A nanobody against a BLUF domain-containing protein

The target is a BLUF domain-containing protein from Robiginitomaculaceae.

Target sequence: MPLSQLIYTSTCTAELTPKLSHEMSYQSIQVCQQLGLTGRVFANDITAFAMTEGPTELVKKYYHAVSVDPLVETILLHVDRPIPKREFSDYRVLLNSKERYDYGPAIGVLTPETLEQALPSHPSSRLRIMVEAFKEDVLGVEAI

Starting nanobody, numbered sequentially along the chain: EVQLVESGGGLVQAGGSLRLSCVASGITEPDYGMAWYRQPPGNERDWVATIVSFFPNYADSVKGRFTVSRDNAKNTLYLQMNSLEPEDTATYYCWDKENDIWGQGTLVTVSS

Folding the sequences together gives this model.
Amino acid sequence: MPLSQLIYTSTCTAELTPKLSHEMSYQSIQVCQQLGLTGRVFANDITAFAMTEGPTELVKKYYHAVSVDPLVETILLHVDRPIPKREFSDYRVLLNSKERYDYGPAIGVLTPETLEQALPSHPSSRLRIMVEAFKEDVLGVEAI
Amino acid sequence: EVQLVESGGGLVQAGGSLRLSCVASGITEPDYGMAWYRQPPGNERDWVATIVSFFPNYADSVKGRFTVSRDNAKNTLYLQMNSLEPEDTATYYCWDKENDIWGQGTLVTVSS
Repeated sequence: MPLSQLIYTSTCTAELTPKLSHEMSYQSIQVCQQLGLTGRVFANDITAFAMTEGPTELVKKYYHAVSVDPLVETILLHVDRPIPKREFSDYRVLLNSKERYDYGPAIGVLTPETLEQALPSHPSSRLRIMVEAFKEDVLGVEAI
Repeated sequence: EVQLVESGGGLVQAGGSLRLSCVASGITEPDYGMAWYRQPPGNERDWVATIVSFFPNYADSVKGRFTVSRDNAKNTLYLQMNSLEPEDTATYYCWDKENDIWGQGTLVTVSS
């Protein structure tokens, strides 16, 4: 079964509150687990950085659904590549949000430490390059 | 060319229910992202609900009272509105994000 890795960034509309962001993150975890998609999402209240991998048709269908979501204002696909094997064992979301809502352990808190712990021990060069390019956008104060 | 036509608006007493429909013509994909917005008299257009594939999401003000759904065989988006309040009075619009097309709107008036 051919596998692909998609790496993309997105921004949300003003309607996406921290509470709704937590709810949507929980929904995405459930769907990705059912579809057999693995990866990581690092996000703050406005911007998301996503690394998603799995069977090529399923990961592309999932990406399309994100791209046409009315709550997504912009989306940019940076990487769309075949991979010989997955780099992640599960699908997780880590949030750097002004507010915290209890959706159980499925949604983690994004910090510099938890970000590094969520990456593979030996990430591919492409994955590391993308993480370094975007990690500050989601870890810190959003650029004005 | 895609066109959206809302219907089902009208006058209803507080606590009542109403079902809005949005019929899409011109062939749309079953998994496209659609939304309901509303514009209260004299105010800006506010988001109500979205549906993309099987993932509905709701504004906090309507959560638990409103349900969005769609019938892909009929190319129709629905908004089931229960426990209506006077604050729900507005013109309701459907929106197709992929084509950036709005319907003409349907007026909902909730009297106390």

All structures and binding effects described here are computed, and none has been measured.

The first mutant of the nanobody puts valine in place of Gly33, histidine in place of Pro56 and tyrosine in place of Lys97. It is predicted to bind less strongly than the starting design, which serves as the reference. In that design, Lys97 of CDR3 hydrogen-bonds to the target backbone at Ser67, Asp69 and Val72, while Gly33 grazes the target's Val68 and Pro70, and Pro56 its Gln27. The mutant has no reliable pose. Tyrosine cannot reproduce the bonding of lysine's amino group, but any of the swaps could be responsible.

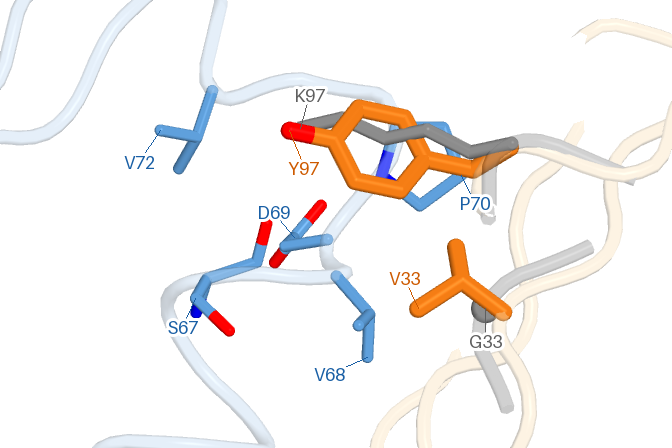
Tyrosine in place of Lys97 and valine in place of Gly33, laid onto the reference pose near target Ser67 to Pro70 and Val72, with old side chains gray, new ones orange and target residues blue. In every panel, a dashed line is a polar contact in that particular model; the text goes by what most predictions agree on, which may be fewer bonds.

With lysine in place of Gly33 and valine in place of Trp95, the nanobody is predicted to perform worse than the reference. Trp95 in CDR3 had rested against the target's Pro70, a favorable pairing of aromatic and proline rings. The swaps remove that surface and add a long, charged side chain beside the same proline. Either could explain why the mutant cannot be placed with confidence.

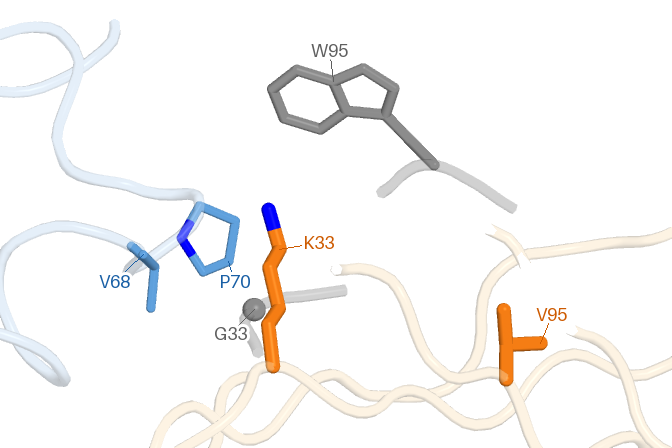
Lysine in place of Gly33 and valine in place of Trp95, with target Val68 and Pro70.

Serine in place of Val52, together with glutamine in place of Lys97, gives a weaker modelled bond with the target. Val52 in CDR2 had packed against the target's Ala65, Val68 and Asp69, and serine offers less nonpolar surface. Glutamine can donate hydrogen bonds but lacks lysine's reach and charge. No dependable pose emerges to separate these effects.

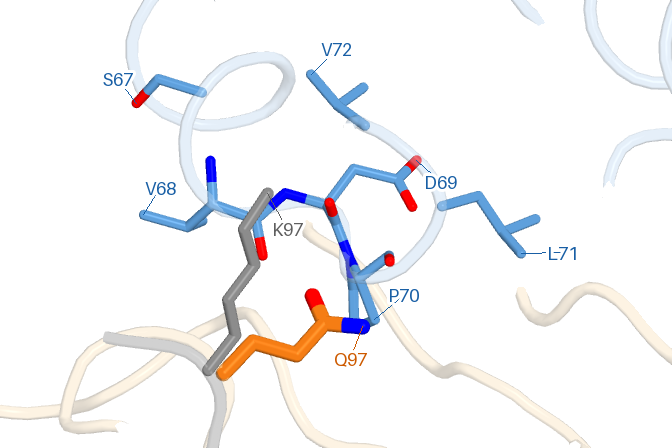
Glutamine in place of Lys97, laid onto the reference pose beside target Ser67 to Val72.

A mutant with serine in place of Asp31, glycine in place of Lys97 and aspartate in place of Glu98 is expected to be a weaker binder than the reference. It gives up the salt bridge from Asp31 to the target's Lys61, deletes the Lys97 side chain and shortens a residue that lay against target Val68. Its pose is uncertain. The recurring loss of Lys97 is suggestive, though that swap never comes alone.

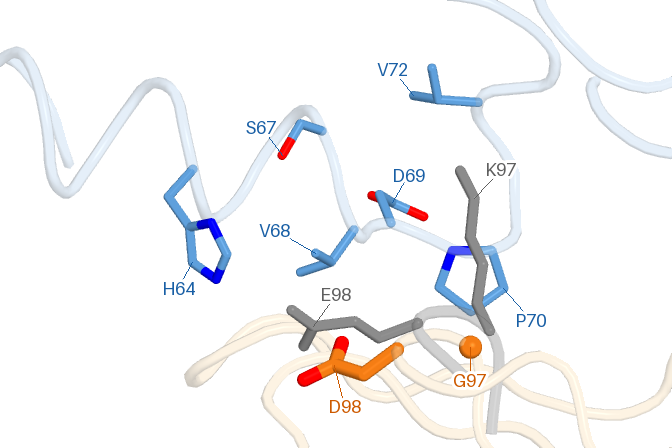
Glycine in place of Lys97 and aspartate in place of Glu98, laid onto the reference pose near target His64, Ser67 to Pro70 and Val72.

With lysine in place of Pro56, the nanobody is predicted to bind far more strongly, and this mutant becomes the reference. Where proline only brushed the target's Gln27, the new residue makes a backbone hydrogen bond to it. Its CDR2 neighbors gain contacts too, Phe55 with target Ser28 and Tyr62, and Asn57 with target Leu71. Proline restricts the backbone and has no amide hydrogen, so its removal may let the whole loop settle against the target.

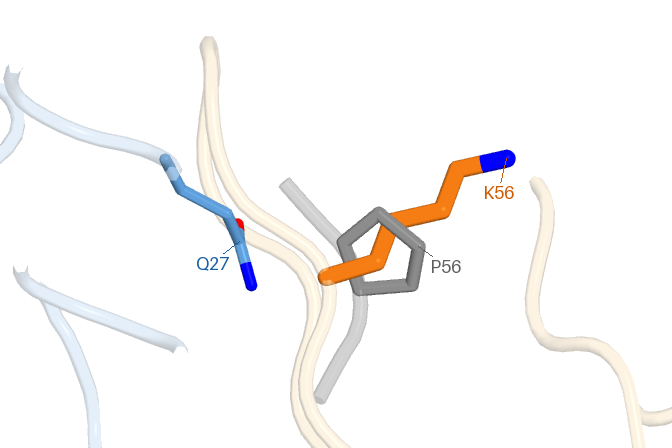
Lysine in place of Pro56, with target Gln27.

Glutamate in place of Lys56, combined with threonine in place of Asn57, performs worse than the reference in the prediction. Asn57 had hydrogen-bonded to the target's Gln27 and packed against its Leu20, Met24 and Leu71, whereas threonine keeps only Met24. Position 56 loses its backbone bond, and the binder's Thr50 parts from target Leu71. The branched threonine may fit this patch poorly, but the charge reversal could also contribute.

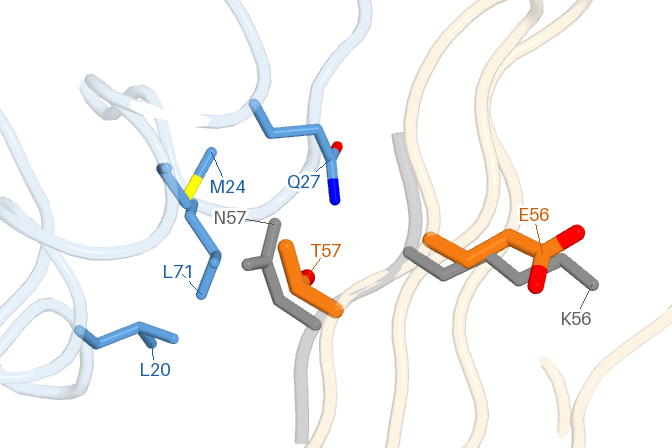
Threonine in place of Asn57 and glutamate in place of Lys56, with target Leu20, Met24, Gln27 and Leu71.

With alanine in place of Lys56, the computed bond is about as strong as in the reference, which keeps its lysine. Alanine only skims the target's Gln27 and lacks the backbone hydrogen bond. Neither that bond nor the positive charge seems essential, so the earlier gain more plausibly came from removing proline.

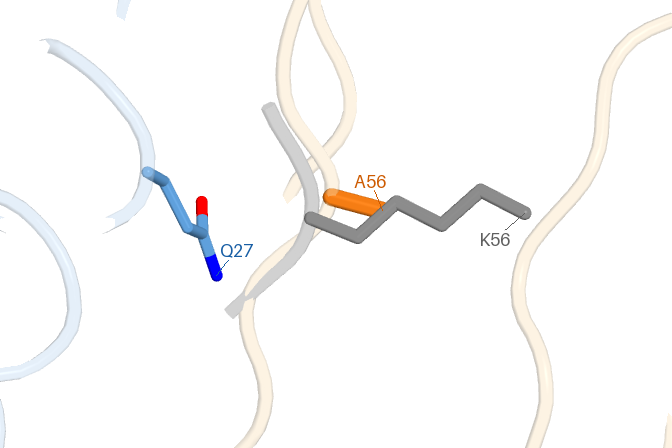
Alanine in place of Lys56, with target Gln27.

The next mutant has alanine in place of Gly33, leucine in place of Thr50 and proline in place of Phe54, and is predicted to be a much weaker binder. In the reference, Phe54 covers the target's Val31, Leu35, Lys61, Tyr62 and Ala65, and Thr50 meets its Pro70 and Leu71. Proline would shrink that cover and constrain CDR2, while the other swaps add bulk near target Pro70. No trustworthy pose remains to show which matters most.

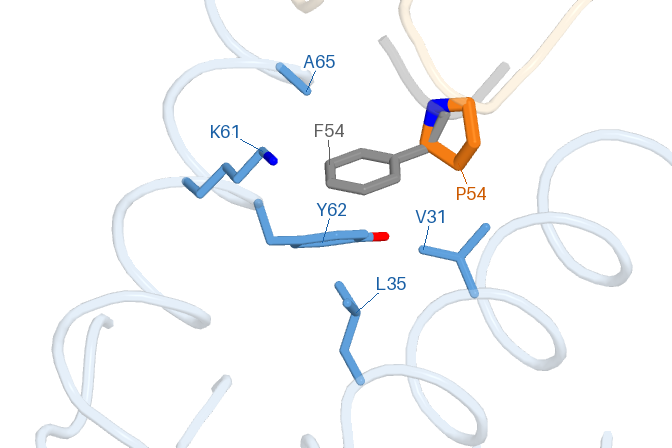
Proline in place of Phe54, laid onto the reference pose among target Val31, Leu35, Lys61, Tyr62 and Ala65.

With glycine in place of Tyr58, the nanobody is expected to bind less strongly. Both residues make only marginal contact with the target's Leu20, so the contacts do not explain the loss. Tyrosine may help support CDR2, a role for which the flexible glycine is poorly suited.

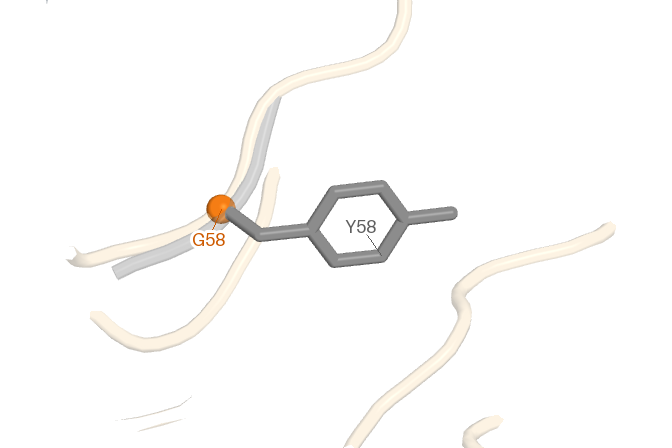
Glycine in place of Tyr58, with no target residue near enough to be drawn.

Leucine in place of Gly33, glutamate in place of Val52 and glutamine in place of Asn57 together give a far worse predicted performance than the reference. Glutamate brings a negative charge to the site where valine packed against the target's Asp69, and glutamine lengthens a side chain already bonded to target Gln27. Leucine adds bulk where there was none. With no credible pose, each remains a possible cause.

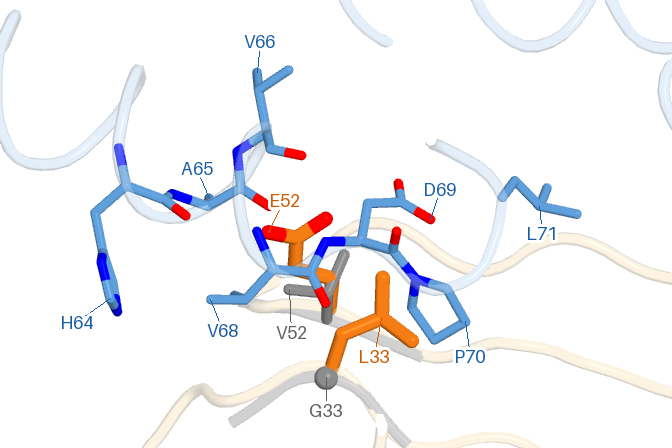
Glutamate in place of Val52 and leucine in place of Gly33, laid onto the reference pose near target His64 to Val66 and Val68 to Leu71.

With leucine in place of Gly33 as the only swap, the modelled bond is far weaker than in the reference. This CDR1 change alone is enough to leave the pose unresolved. Glycine's slight contact with the target's Val68 and Pro70 may therefore mark a spot with no room for a side chain, or the loop may need glycine's backbone freedom.

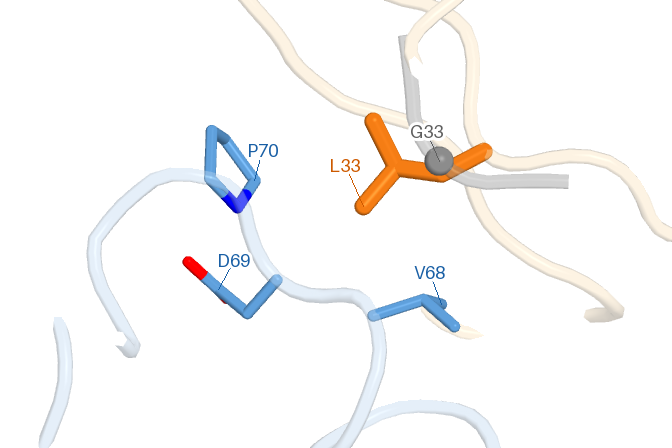
Leucine in place of Gly33, with target Val68, Asp69 and Pro70.

A mutant with asparagine in place of Pro30 and leucine in place of Phe54 is expected to be a stronger binder, and becomes the reference. Leucine keeps the phenylalanine's contacts with the target's Val31, Lys61, Tyr62 and Ala65, giving up Leu35. Position 30 has no lasting target contact before or after, but its neighbor Asp31 now packs against target His64 and makes a backbone hydrogen bond to it. Phe55 also reaches target Ala65. A freer CDR1 or a more compact residue at 54 could allow this fit.

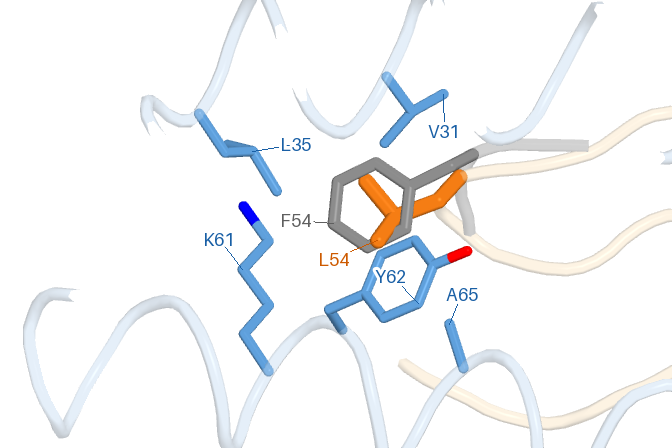
Leucine in place of Phe54, with target Val31, Leu35, Lys61, Tyr62 and Ala65.

With lysine in place of Tyr32 and arginine in place of Lys56, the nanobody is predicted to bind far less strongly. Arginine retains the backbone bond to the target's Gln27, while position 32 loses its light touch on target Val68. Asp31 lets go of target His64, and Leu54 of target Lys61. Added packing of Asn57 on target Met24 and Glu98 on target Val68 evidently does not compensate. CDR1 may have shifted, though neither swap can be singled out.

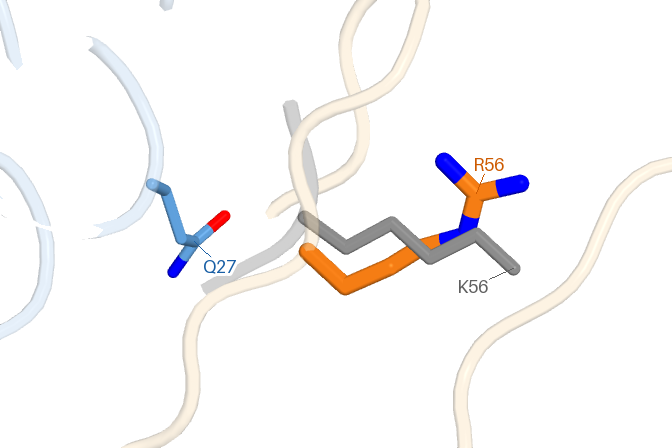
Arginine in place of Lys56, with target Gln27.

A mutant carrying arginine in place of Tyr32, threonine in place of Val52 and serine in place of Asn99 is predicted to perform far better than the reference, and replaces it. Like tyrosine, arginine just grazes the target's Val68. Threonine, similar to valine in shape, stays against target Val68 and Asp69 but loses Ala65. Position 99 still has no steady partner, and Lys97 stops packing on target Pro70. These contacts do not account for the gain, and no single swap can be credited.

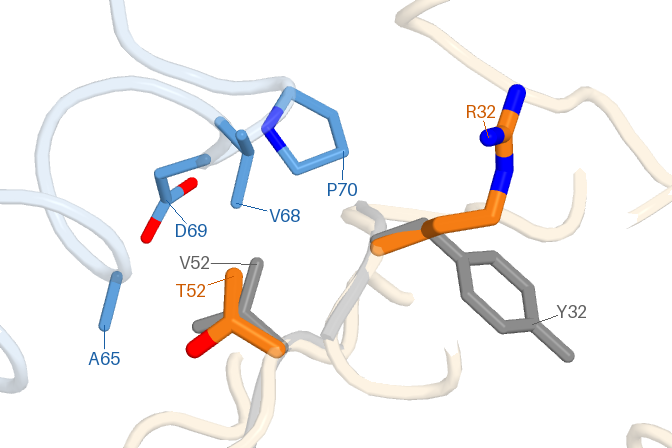
Threonine in place of Val52 and arginine in place of Tyr32, with target Ala65, Val68, Asp69 and Pro70.

With asparagine in place of Asp31 and leucine in place of Phe55, the computed bond is weaker than in the reference. Asparagine keeps the contacts with the target's His64 and adds a hydrogen bond, and Thr52 gains target Ala65. Leucine holds on to target Gln27, Ala65 and Val66, but misses Val31 and Tyr62, which the phenylalanine ring reached. That reduced packing is a plausible cause, although the lost charge at 31 may also count.

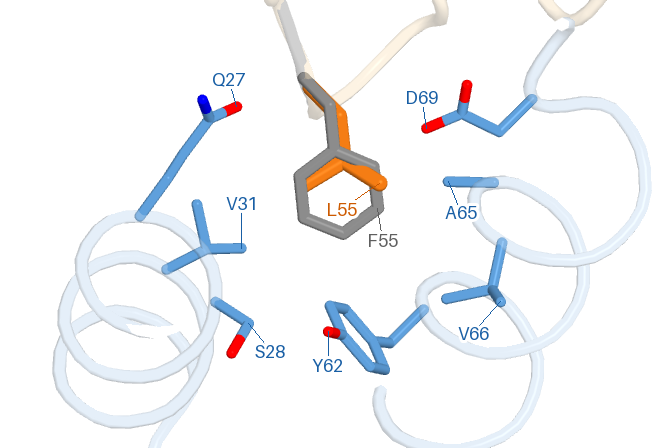
Leucine in place of Phe55, with target Gln27, Val31, Tyr62, Ala65 and Val66 among the residues drawn.

Methionine in place of Leu54, paired with glycine in place of Phe55, makes a weaker predicted binder. Methionine keeps the target's Val31, Tyr62 and Ala65 but not Lys61, and glycine retains none of the ring's contacts. Asp31 loses its backbone bond to target His64, and Thr52 leaves target Val68. Asn57 gains target Met24, and the binder's Asp60 no longer sits close to the like-charged target Glu23, but these changes seem too small to offset the vacated hydrophobic site.

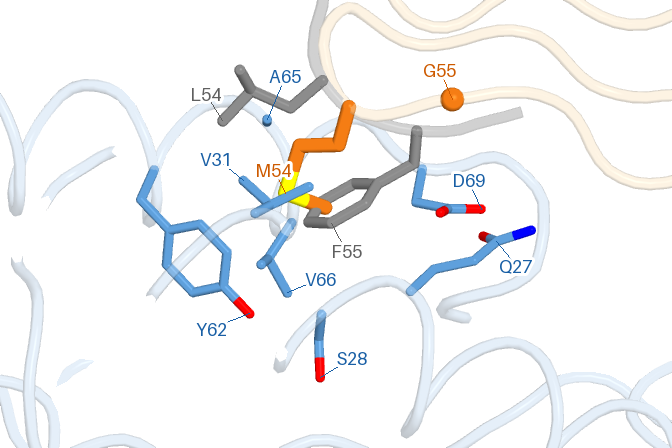
Methionine in place of Leu54 and glycine in place of Phe55, with target Gln27, Val31, Tyr62, Ala65 and Val66 among the residues drawn.

With histidine in place of Gly33 and isoleucine in place of Phe55, the nanobody is expected to bind far less strongly, and its position on the target becomes uncertain. Isoleucine lacks the flat ring that spanned the target's Val31 and Tyr62. Histidine may crowd target Val68 and Pro70, in keeping with the loss of a dependable pose whenever Gly33 is replaced.

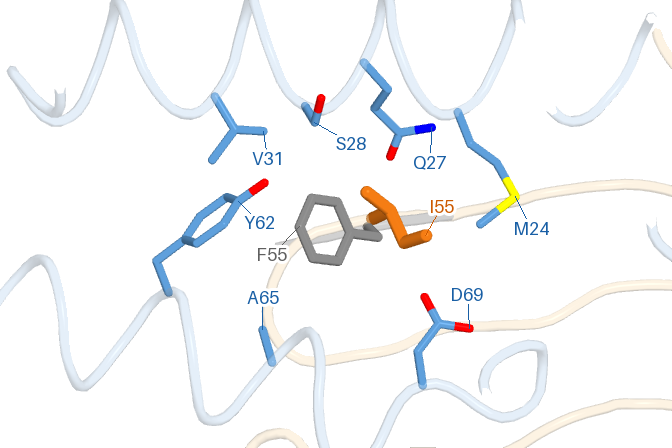
Isoleucine in place of Phe55, laid onto the reference pose near target Met24, Gln27, Val31, Tyr62 and Ala65.

Serine in place of Lys56 performs on par with the reference in the prediction, and lysine is retained. The backbone hydrogen bond to the target's Gln27 persists. As with alanine, a small neutral residue serves, suggesting that the lysine side chain itself contributes little.

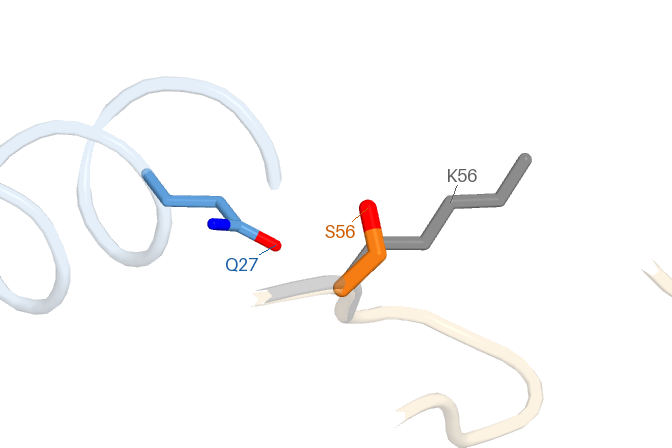
Serine in place of Lys56, with target Gln27.

The best design overall carries Asn30, Arg32, Thr52, Leu54, Lys56 and Ser99. It has a confidently modelled interface and is predicted to bind far more strongly than the starting nanobody.

Final sequence: EVQLVESGGGLVQAGGSLRLSCVASGITENDRGMAWYRQPPGNERDWVATITSLFKNYADSVKGRFTVSRDNAKNTLYLQMNSLEPEDTATYYCWDKESDIWGQGTLVTVSS

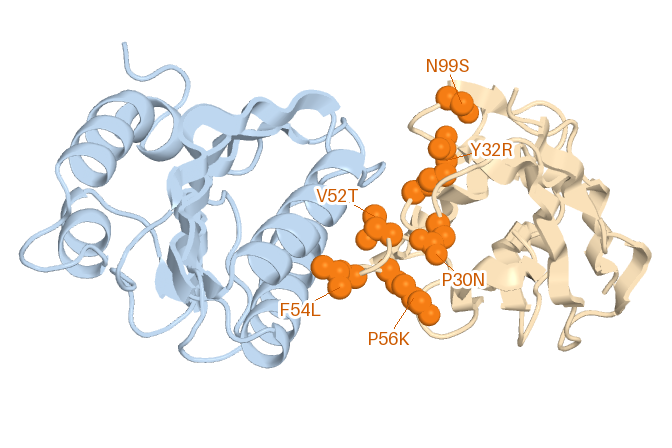
The whole final complex, with the target pale blue, the binder pale orange and side chains that differ from the start as orange spheres.

The predictions favor a binder that sets hydrophobic CDR2 side chains against the target helices around Val31, Tyr62 and Ala65, with leucine serving at 54 and an aromatic ring at 55. Asn57 supplies a hydrogen bond to target Gln27, and Asp31 meets target His64. The target stretch from Ser67 to Val72 appears to suit a long, positive donor, Lys97, for its backbone, and close packing from the binder's Ala35, Thr50, Thr52 and Trp95. From the framework, Trp47 covers target Glu15, Leu20 and Leu71, and Lys63 pairs with target Glu23. Many of these preferences rest on combined swaps or on modelled contacts alone.

The single swaps give the firmest guidance. The predictions favor keeping glycine at 33, where bulk is best avoided, and disfavor glycine in place of Tyr58. At 56 they disfavor proline, while lysine, alanine and serine serve about equally well.